# Mutating a minibinder against an Actinomycetes zinc finger CGNR domain-containing protein

Target: MSGPHPLPAELGPVLAFVNSMDVELGTDQWAEGPAALAAWMTGAGLLAAGVTVTADEFALAGRLRAGLREMTLANNGVPADGDDLAVVLRAFPLVVSPGAGTLAGTHDGPVMAGLGTVVAGYATGLLTGAWTRMRQCPAGDCAWVFWDSSAKGTRRWCTMRVCGNRAKARAFVERRRAADA

Starting binder: QRMSDEDEKLFRRIYVYFRDQYKEAIKEAQERFGLNSEEVARLTTQSEFDVRKEAWKLFQEIKAAQ

In silico complex, binder last:
Amino acid sequence: MSGPHPLPAELGPVLAFVNSMDVELGTDQWAEGPAALAAWMTGAGLLAAGVTVTADEFALAGRLRAGLREMTLANNGVPADGDDLAVVLRAFPLVVSPGAGTLAGTHDGPVMAGLGTVVAGYATGLLTGAWTRMRQCPAGDCAWVFWDSSAKGTRRWCTMRVCGNRAKARAFVERRRAADA
Amino acid sequence: QRMSDEDEKLFRRIYVYFRDQYKEAIKEAQERFGLNSEEVARLTTQSEFDVRKEAWKLFQEIKAAQ
């Protein structure tokens, strides 16, 4: 559940996107290529079913994810200049929206529009100051990105609840492998 | 669990060392072998796994030697 500083709605897609890979488990939900990214984006609500992702869009998504993940580790004190992310962000011009959201992506194509939603959430988080609470766990075998909802905003490690859920997921996978053997 | 402030600084220095080496290695490979954008993206993702493994391994070796 949330603490006194709950995850802002605009950062939900960003958190899901940066956690589409799991360093501890050695998995990447879209490693298989553009079709896997399309499926992931559809399941995340960022893309309609049946849309094809091009090789260039897949590459851009991978660079965006890597750049955002680097900045979440920078929020935990690891030096980063943000140059790689800055290059990627040049592909995502944003506009001010007078409606419910303050920033919106500008792409008409569905894949770039979905990635633009992630970029707009990041940009809004930067402008509001919320981004500094989006942190990557510094434990050497973890690297999970978490939102620091604590009152002081000084949490540097993922919670036991997050680590516990990952441990339960590993145990489930191992039990499944044993049952399938 | 939580590392001391000194241990965090040590791990961060080791991580930065490996991250920068992998970034340079990917750049060199791109220049020498003409990698396309998908190949670079896949290497970038893989480097994130590799940098963490290498940095953590070295950090633990240093701590064990103390």

All structures and effects on binding here were a prediction model's plausible guesses, not measurements.

## Arg42Lys and Thr45Ala

This mutant came out behind its parent, the starting binder, in the prediction. In helix 2, Arg42 had hydrogen-bonded to the backbone of target Ala31 and leaned on Phe58, while binder Thr45 touched target Met21. Shorter side chains may have lost that reach, but the mutant could not be placed reliably.

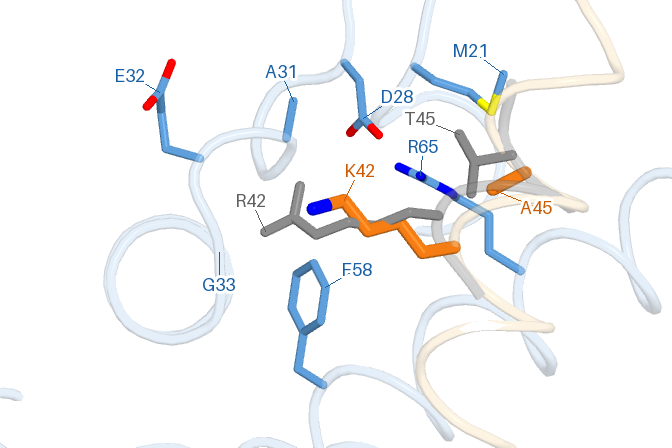
Arg42Lys and Thr45Ala overlaid on the parent's pose near target Met21, Ala31 and Phe58, with old side chains gray, new ones orange and target residues blue. Dashes in these pictures mark polar contacts in a single prediction; the description keeps to bonds found in a majority of the models.

## Glu38Tyr, Thr44Leu and Glu48Pro

Computed binding went down with these helix 2 mutations. Glu38 had rested on target Phe58, Thr44 had grazed target Ala66, and Glu48 had touched target Met21 and formed a salt bridge with Arg69. No dependable pose emerged. Proline disrupts helices, making it a natural suspect, though it was not tested alone.

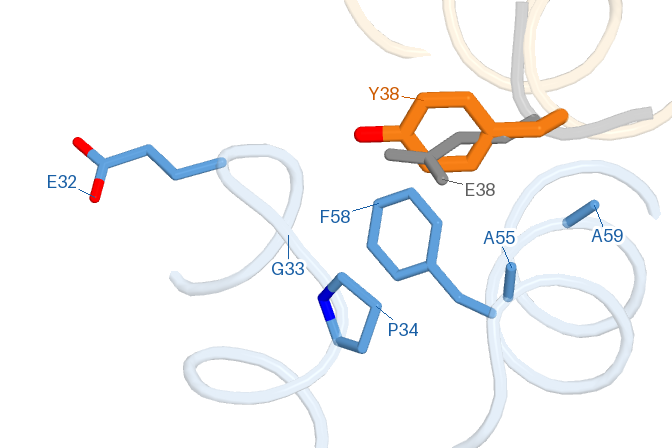
Glu38Tyr beside target Pro34, Ala55 and Phe58.

## Thr45Phe and Arg52Ile

The predicted effect of this pair was negative. Binder Arg52 had lain against target Val23 and Ala143, hydrogen-bonding to Gln136 and the backbones of Cys137 and Ala139. Isoleucine's side chain cannot make those bonds, and phenylalanine may have crowded target Met21, but the pose was too uncertain to tell.

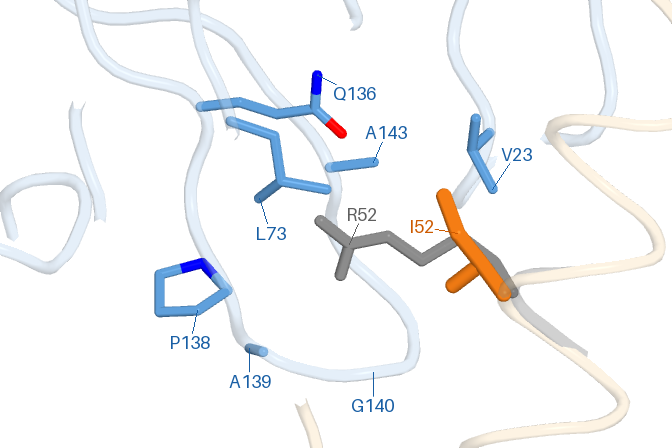
Arg52Ile overlaid on the parent's pose near target Val23, Gln136 and Ala143.

## Arg42Asn and Glu48Lys

This mutant also fell behind in the prediction, without a reliable pose. Lysine at binder position 48 would have faced target Arg69 with a like charge, and asparagine at 42 was probably too short to reach the target's Ala31 backbone.

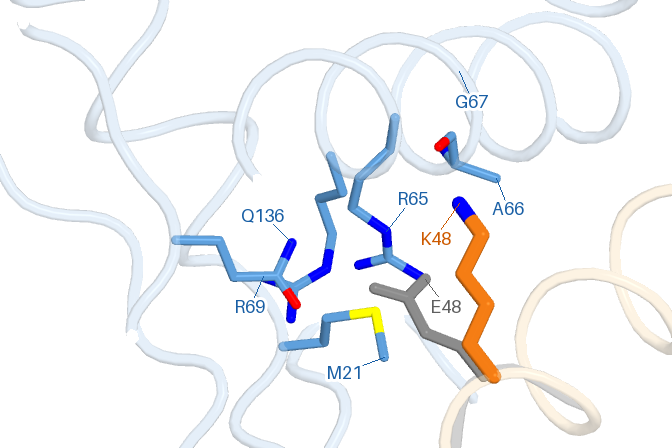
Glu48Lys overlaid on the parent's pose near target Met21 and Arg69.

## Arg12Lys and Lys23Phe

With these helix 1 mutations, computed binding went down. Arg12 had hydrogen-bonded to the target's Asn76 backbone and lain along Gly77 and Val78. Binder Lys23 had formed salt bridges with target Glu70 and Asp84, which phenylalanine could not supply. The mutant's own contacts remained unresolved.

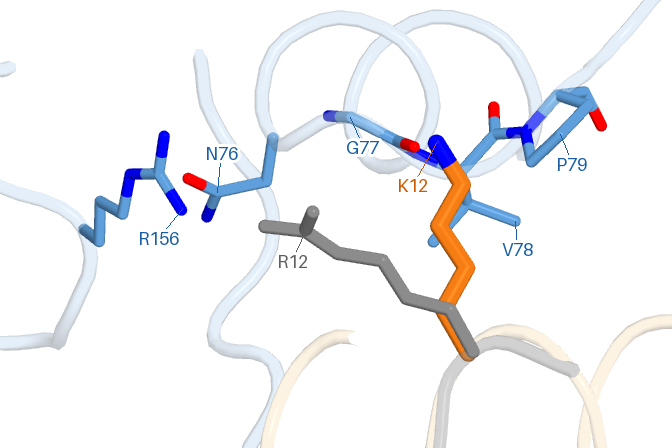
Arg12Lys overlaid on the parent's pose near target Asn76, Gly77 and Val78.

## Trp56Phe

Trp56Phe came out far ahead in the prediction and became the parent. Both rings, late in helix 2, sat against target Gly140, so the contacts did not explain the gain. Perhaps the smaller ring fitted that loop more comfortably.

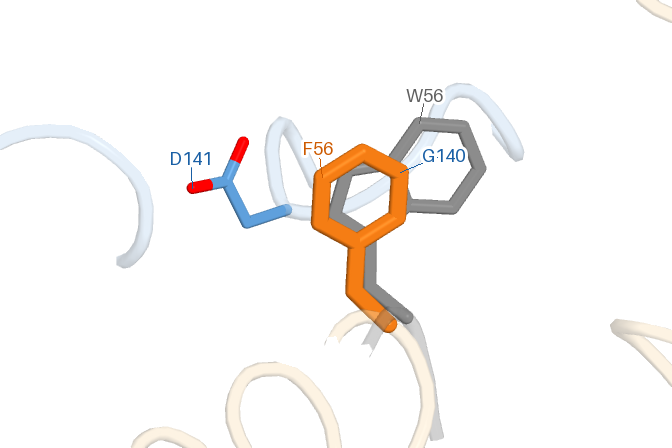
Trp56Phe beside target Gly140 and Asp141.

## Arg2Asp, Arg12Trp and Glu48Phe

The predicted effect was roughly neutral, and the parent stayed. Binder Asp2 gave up arginine's contact with target Trp157, while Trp12 spread over target Leu73, Asn76, Val78 and Pro138. Binder Phe48 lay against target Met21, Ala66 and Arg69 without the old salt bridge.

Elsewhere, binder Asp5 gained a salt bridge to target Arg156, Lys23 lost its bridge to target Asp84, and Ser37 lost its hydrogen bond to target Asp56. Added aromatic packing may have offset the polar losses.

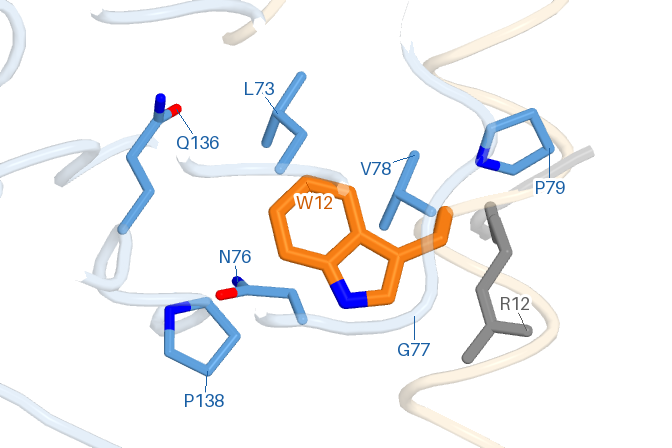
Arg12Trp beside target Leu73, Asn76, Val78 and Pro138.

## Ala41His

Computed binding went down sharply with Ala41His, and no credible pose remained. This helix 2 alanine had nestled against Ala59 in a target helix, where there was probably no room for a ring.

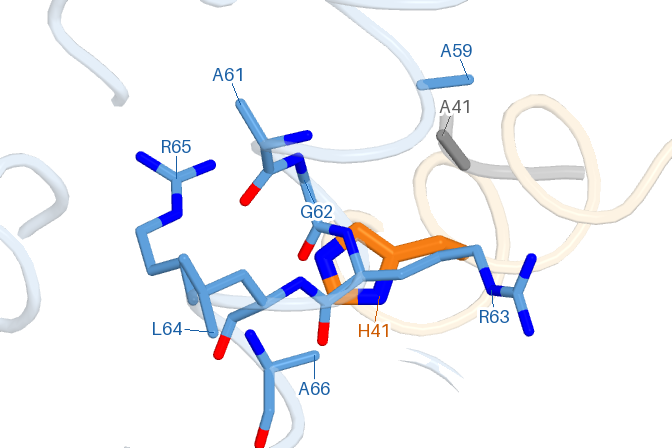
Ala41His overlaid on the parent's pose near target Ala59, Gly62 and Arg63.

## Asp5Gln, Arg19Tyr and Phe49Gln

The predicted effect was strongly negative, and the placement uncertain. Binder Asp5 had only brushed target Arg156, but Arg19 had paired with target Glu70 and hydrogen-bonded to the Pro79 backbone. Binder Phe49 had covered target Met21, Val23, Gly26 and Thr27. Losing either the charge pair or that nonpolar cover could have been costly.

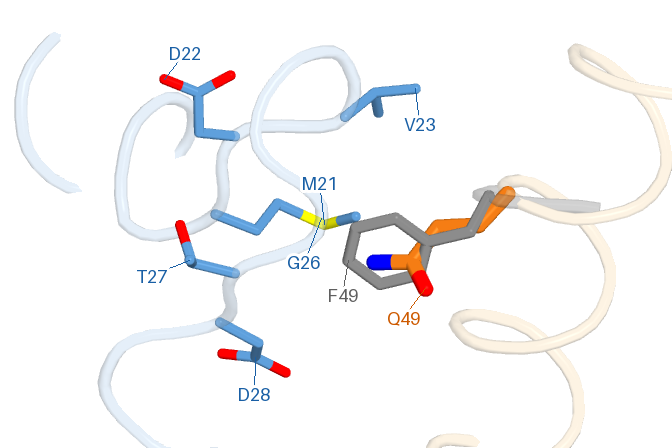
Phe49Gln overlaid on the parent's pose near target Met21, Val23 and Gly26.

## Met3Leu and Arg52His

Computed binding went up, and both mutations were carried forward. In the binder's N-terminal loop, Met3 had grazed target Pro138; leucine lightly touched Gly140 and Trp157 as well. Binder His52 kept the packing against target Val23 and Ala143 and the hydrogen bond to Gln136, but dropped arginine's bonds to the target backbone, which were apparently dispensable. Binder Glu8 also reached target Pro138, and Phe49 reached target Asp28. Neither mutation could be credited alone.

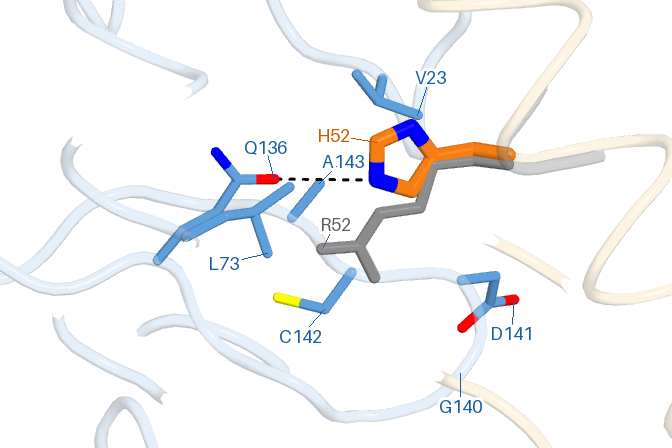
Arg52His beside target Val23, Gln136 and Ala143.

## Glu8Gln and Glu48Gln

This pair landed far behind in the prediction, with no trustworthy pose. Binder Glu8, in helix 1, had formed a salt bridge with target Arg156, as Glu48 had with target Arg69. Glutamine kept their size but removed the charge suited to those arginines.

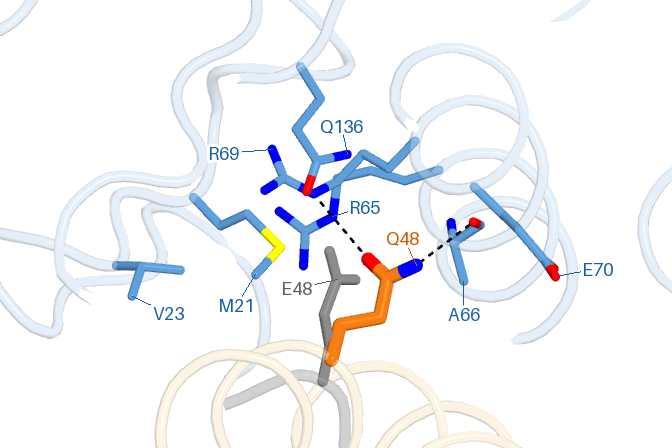
Glu48Gln beside target Met21, Arg65 and Arg69.

## Glu48Gln

Alone, Glu48Gln still had a strongly negative predicted effect. The residue left target Met21 and Arg69, instead touching Ala66 and hydrogen-bonding to its backbone. In this parent, that apparently made a poor substitute for the old packing and salt bridge.

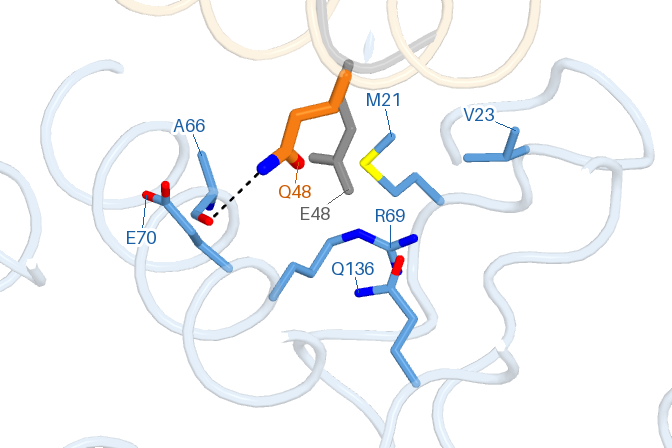
Glu48Gln beside target Met21, Ala66 and Arg69.

## Glu38Tyr and Glu48Gln

Together, these came out ahead in the prediction, giving a new parent. Binder Gln48 again engaged target Ala66. Where Glu38 had touched only target Phe58, tyrosine also covered Pro34 and Ala55, a nonpolar patch well suited to a ring. Binder His52 picked up target Asp141.

Since Glu48Gln alone had fared so badly, the predicted recovery belonged to Tyr38. Its earlier appearance alongside Leu44 and Pro48 had probably hidden its value.

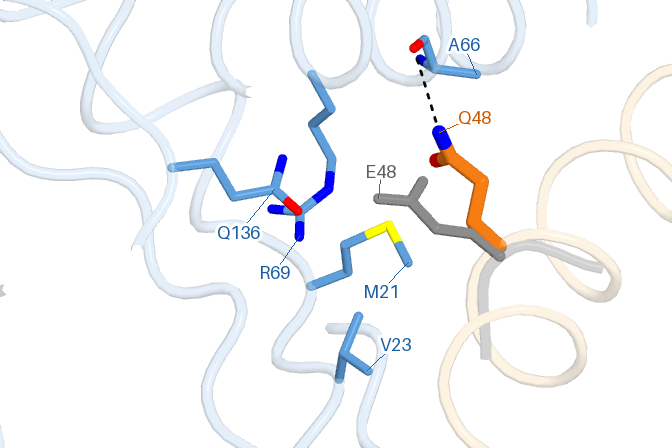
Glu48Gln beside target Val23, Ala66 and Arg69.

## Ser37Asp and Lys57Glu

Computed binding went down steeply. In helix 2, Ser37 had hydrogen-bonded to target Asp56; aspartate merely skimmed target Ala59, plausibly repelled by Asp56. Binder His52 traded contact with target Asp141 for a hydrogen bond to Gln136. Binder position 57 made no lasting contact before or after, although its charge reversal could have mattered indirectly.

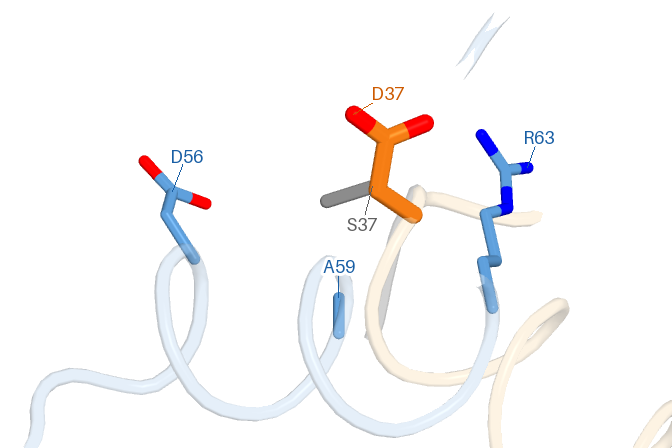
Ser37Asp beside target Asp56, Ala59 and Arg63.

## Gln1Glu, Glu8Asp and Arg19Glu

This mutant came out far behind in the prediction and could not be positioned with confidence. Binder Gln1 had touched target Cys163, and Glu8 had engaged target Pro138 and Arg156. Arg19Glu was the likeliest culprit, putting an acid opposite target Glu70, but it was not isolated.

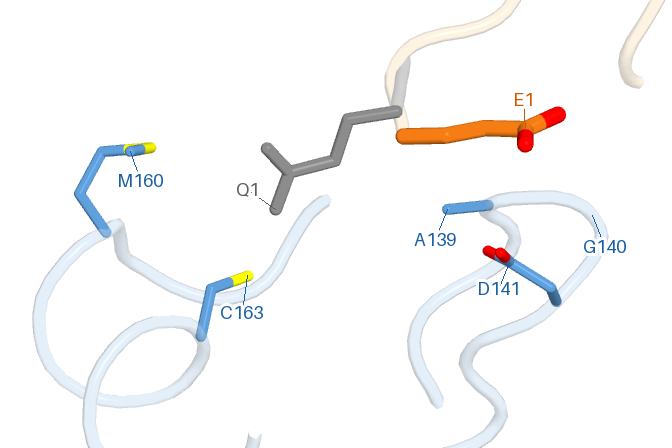
Gln1Glu overlaid on the parent's pose near target Met160 and Cys163.

## Glu8Asp, Phe11Gln and His52Val

The predicted effect was positive, and all three were kept. Binder Asp8 retained the salt bridge to target Arg156 but left Pro138. Binder Phe11 had rested on target Gly140, whereas glutamine only brushed it and Pro138. Binder Val52 kept target Val23 and Asp141 and added Ala143, suggesting that a compact nonpolar group sufficed there.

Meanwhile, binder Lys53 gained packing and a backbone hydrogen bond at target Val23, Arg12 bonded to the target's Gly77 backbone, and binder Asp5 lost a salt bridge to target Arg156. The mutations' contributions could not be separated.

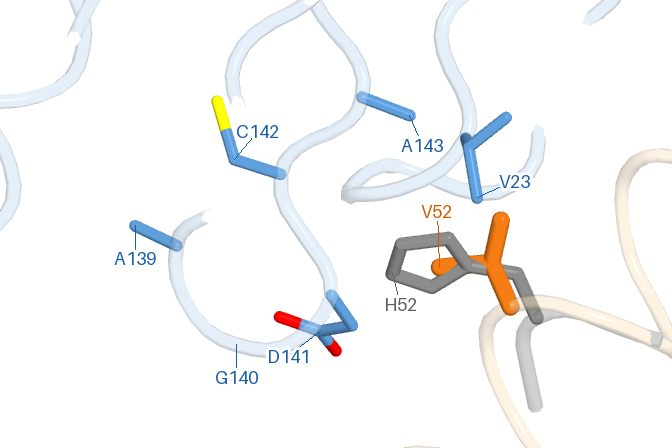
His52Val beside target Val23, Asp141 and Ala143.

## The final design

That last mutant was the best overall, far ahead of the start in the prediction and with a confidently modelled interface. It carried Met3Leu, Glu8Asp, Phe11Gln, Glu38Tyr, Glu48Gln, Arg52Val and Trp56Phe.

Final binder: QRLSDEDDKLQRRIYVYFRDQYKEAIKEAQERFGLNSYEVARLTTQSQFDVVKEAFKLFQEIKAAQ

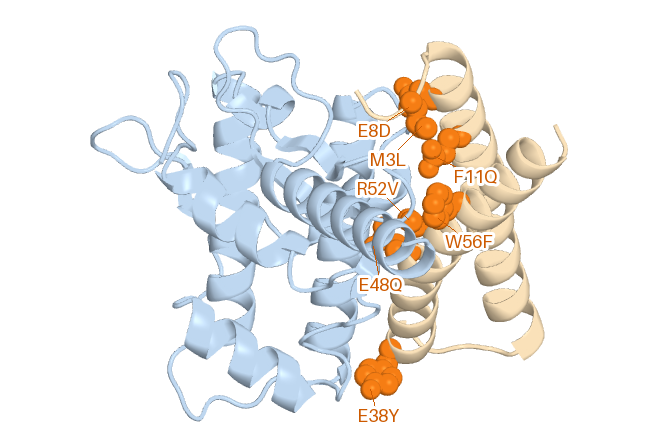
The final complex, with the target pale blue, the binder pale orange and side chains changed from the start as orange spheres.

## What the predictions favored

Along helix 1, the favored designs matched charges: an acid at binder position 8 for target Arg156, and bases at 19 and 23 for target Glu70 and Asp84. Binder Arg12 and Tyr15 covered the region around target Val78.

In helix 2, the clearest predicted preferences were tyrosine at 38 for the patch around target Phe58, a small residue at 41 against target Ala59, and phenylalanine over tryptophan at 56 against target Gly140. Evidence for keeping binder Ser37 and Arg42 as hydrogen-bond donors, and Phe49 as nonpolar cover, came from combined mutations. Position 52 accepted histidine or valine, both touching target Val23.

The predictions argued against bulk at 41 and, less directly, against acids at 19 or 37 and proline or lysine at 48. Giving up Glu48's salt bridge was tolerated only alongside new aromatic packing, as with Tyr38.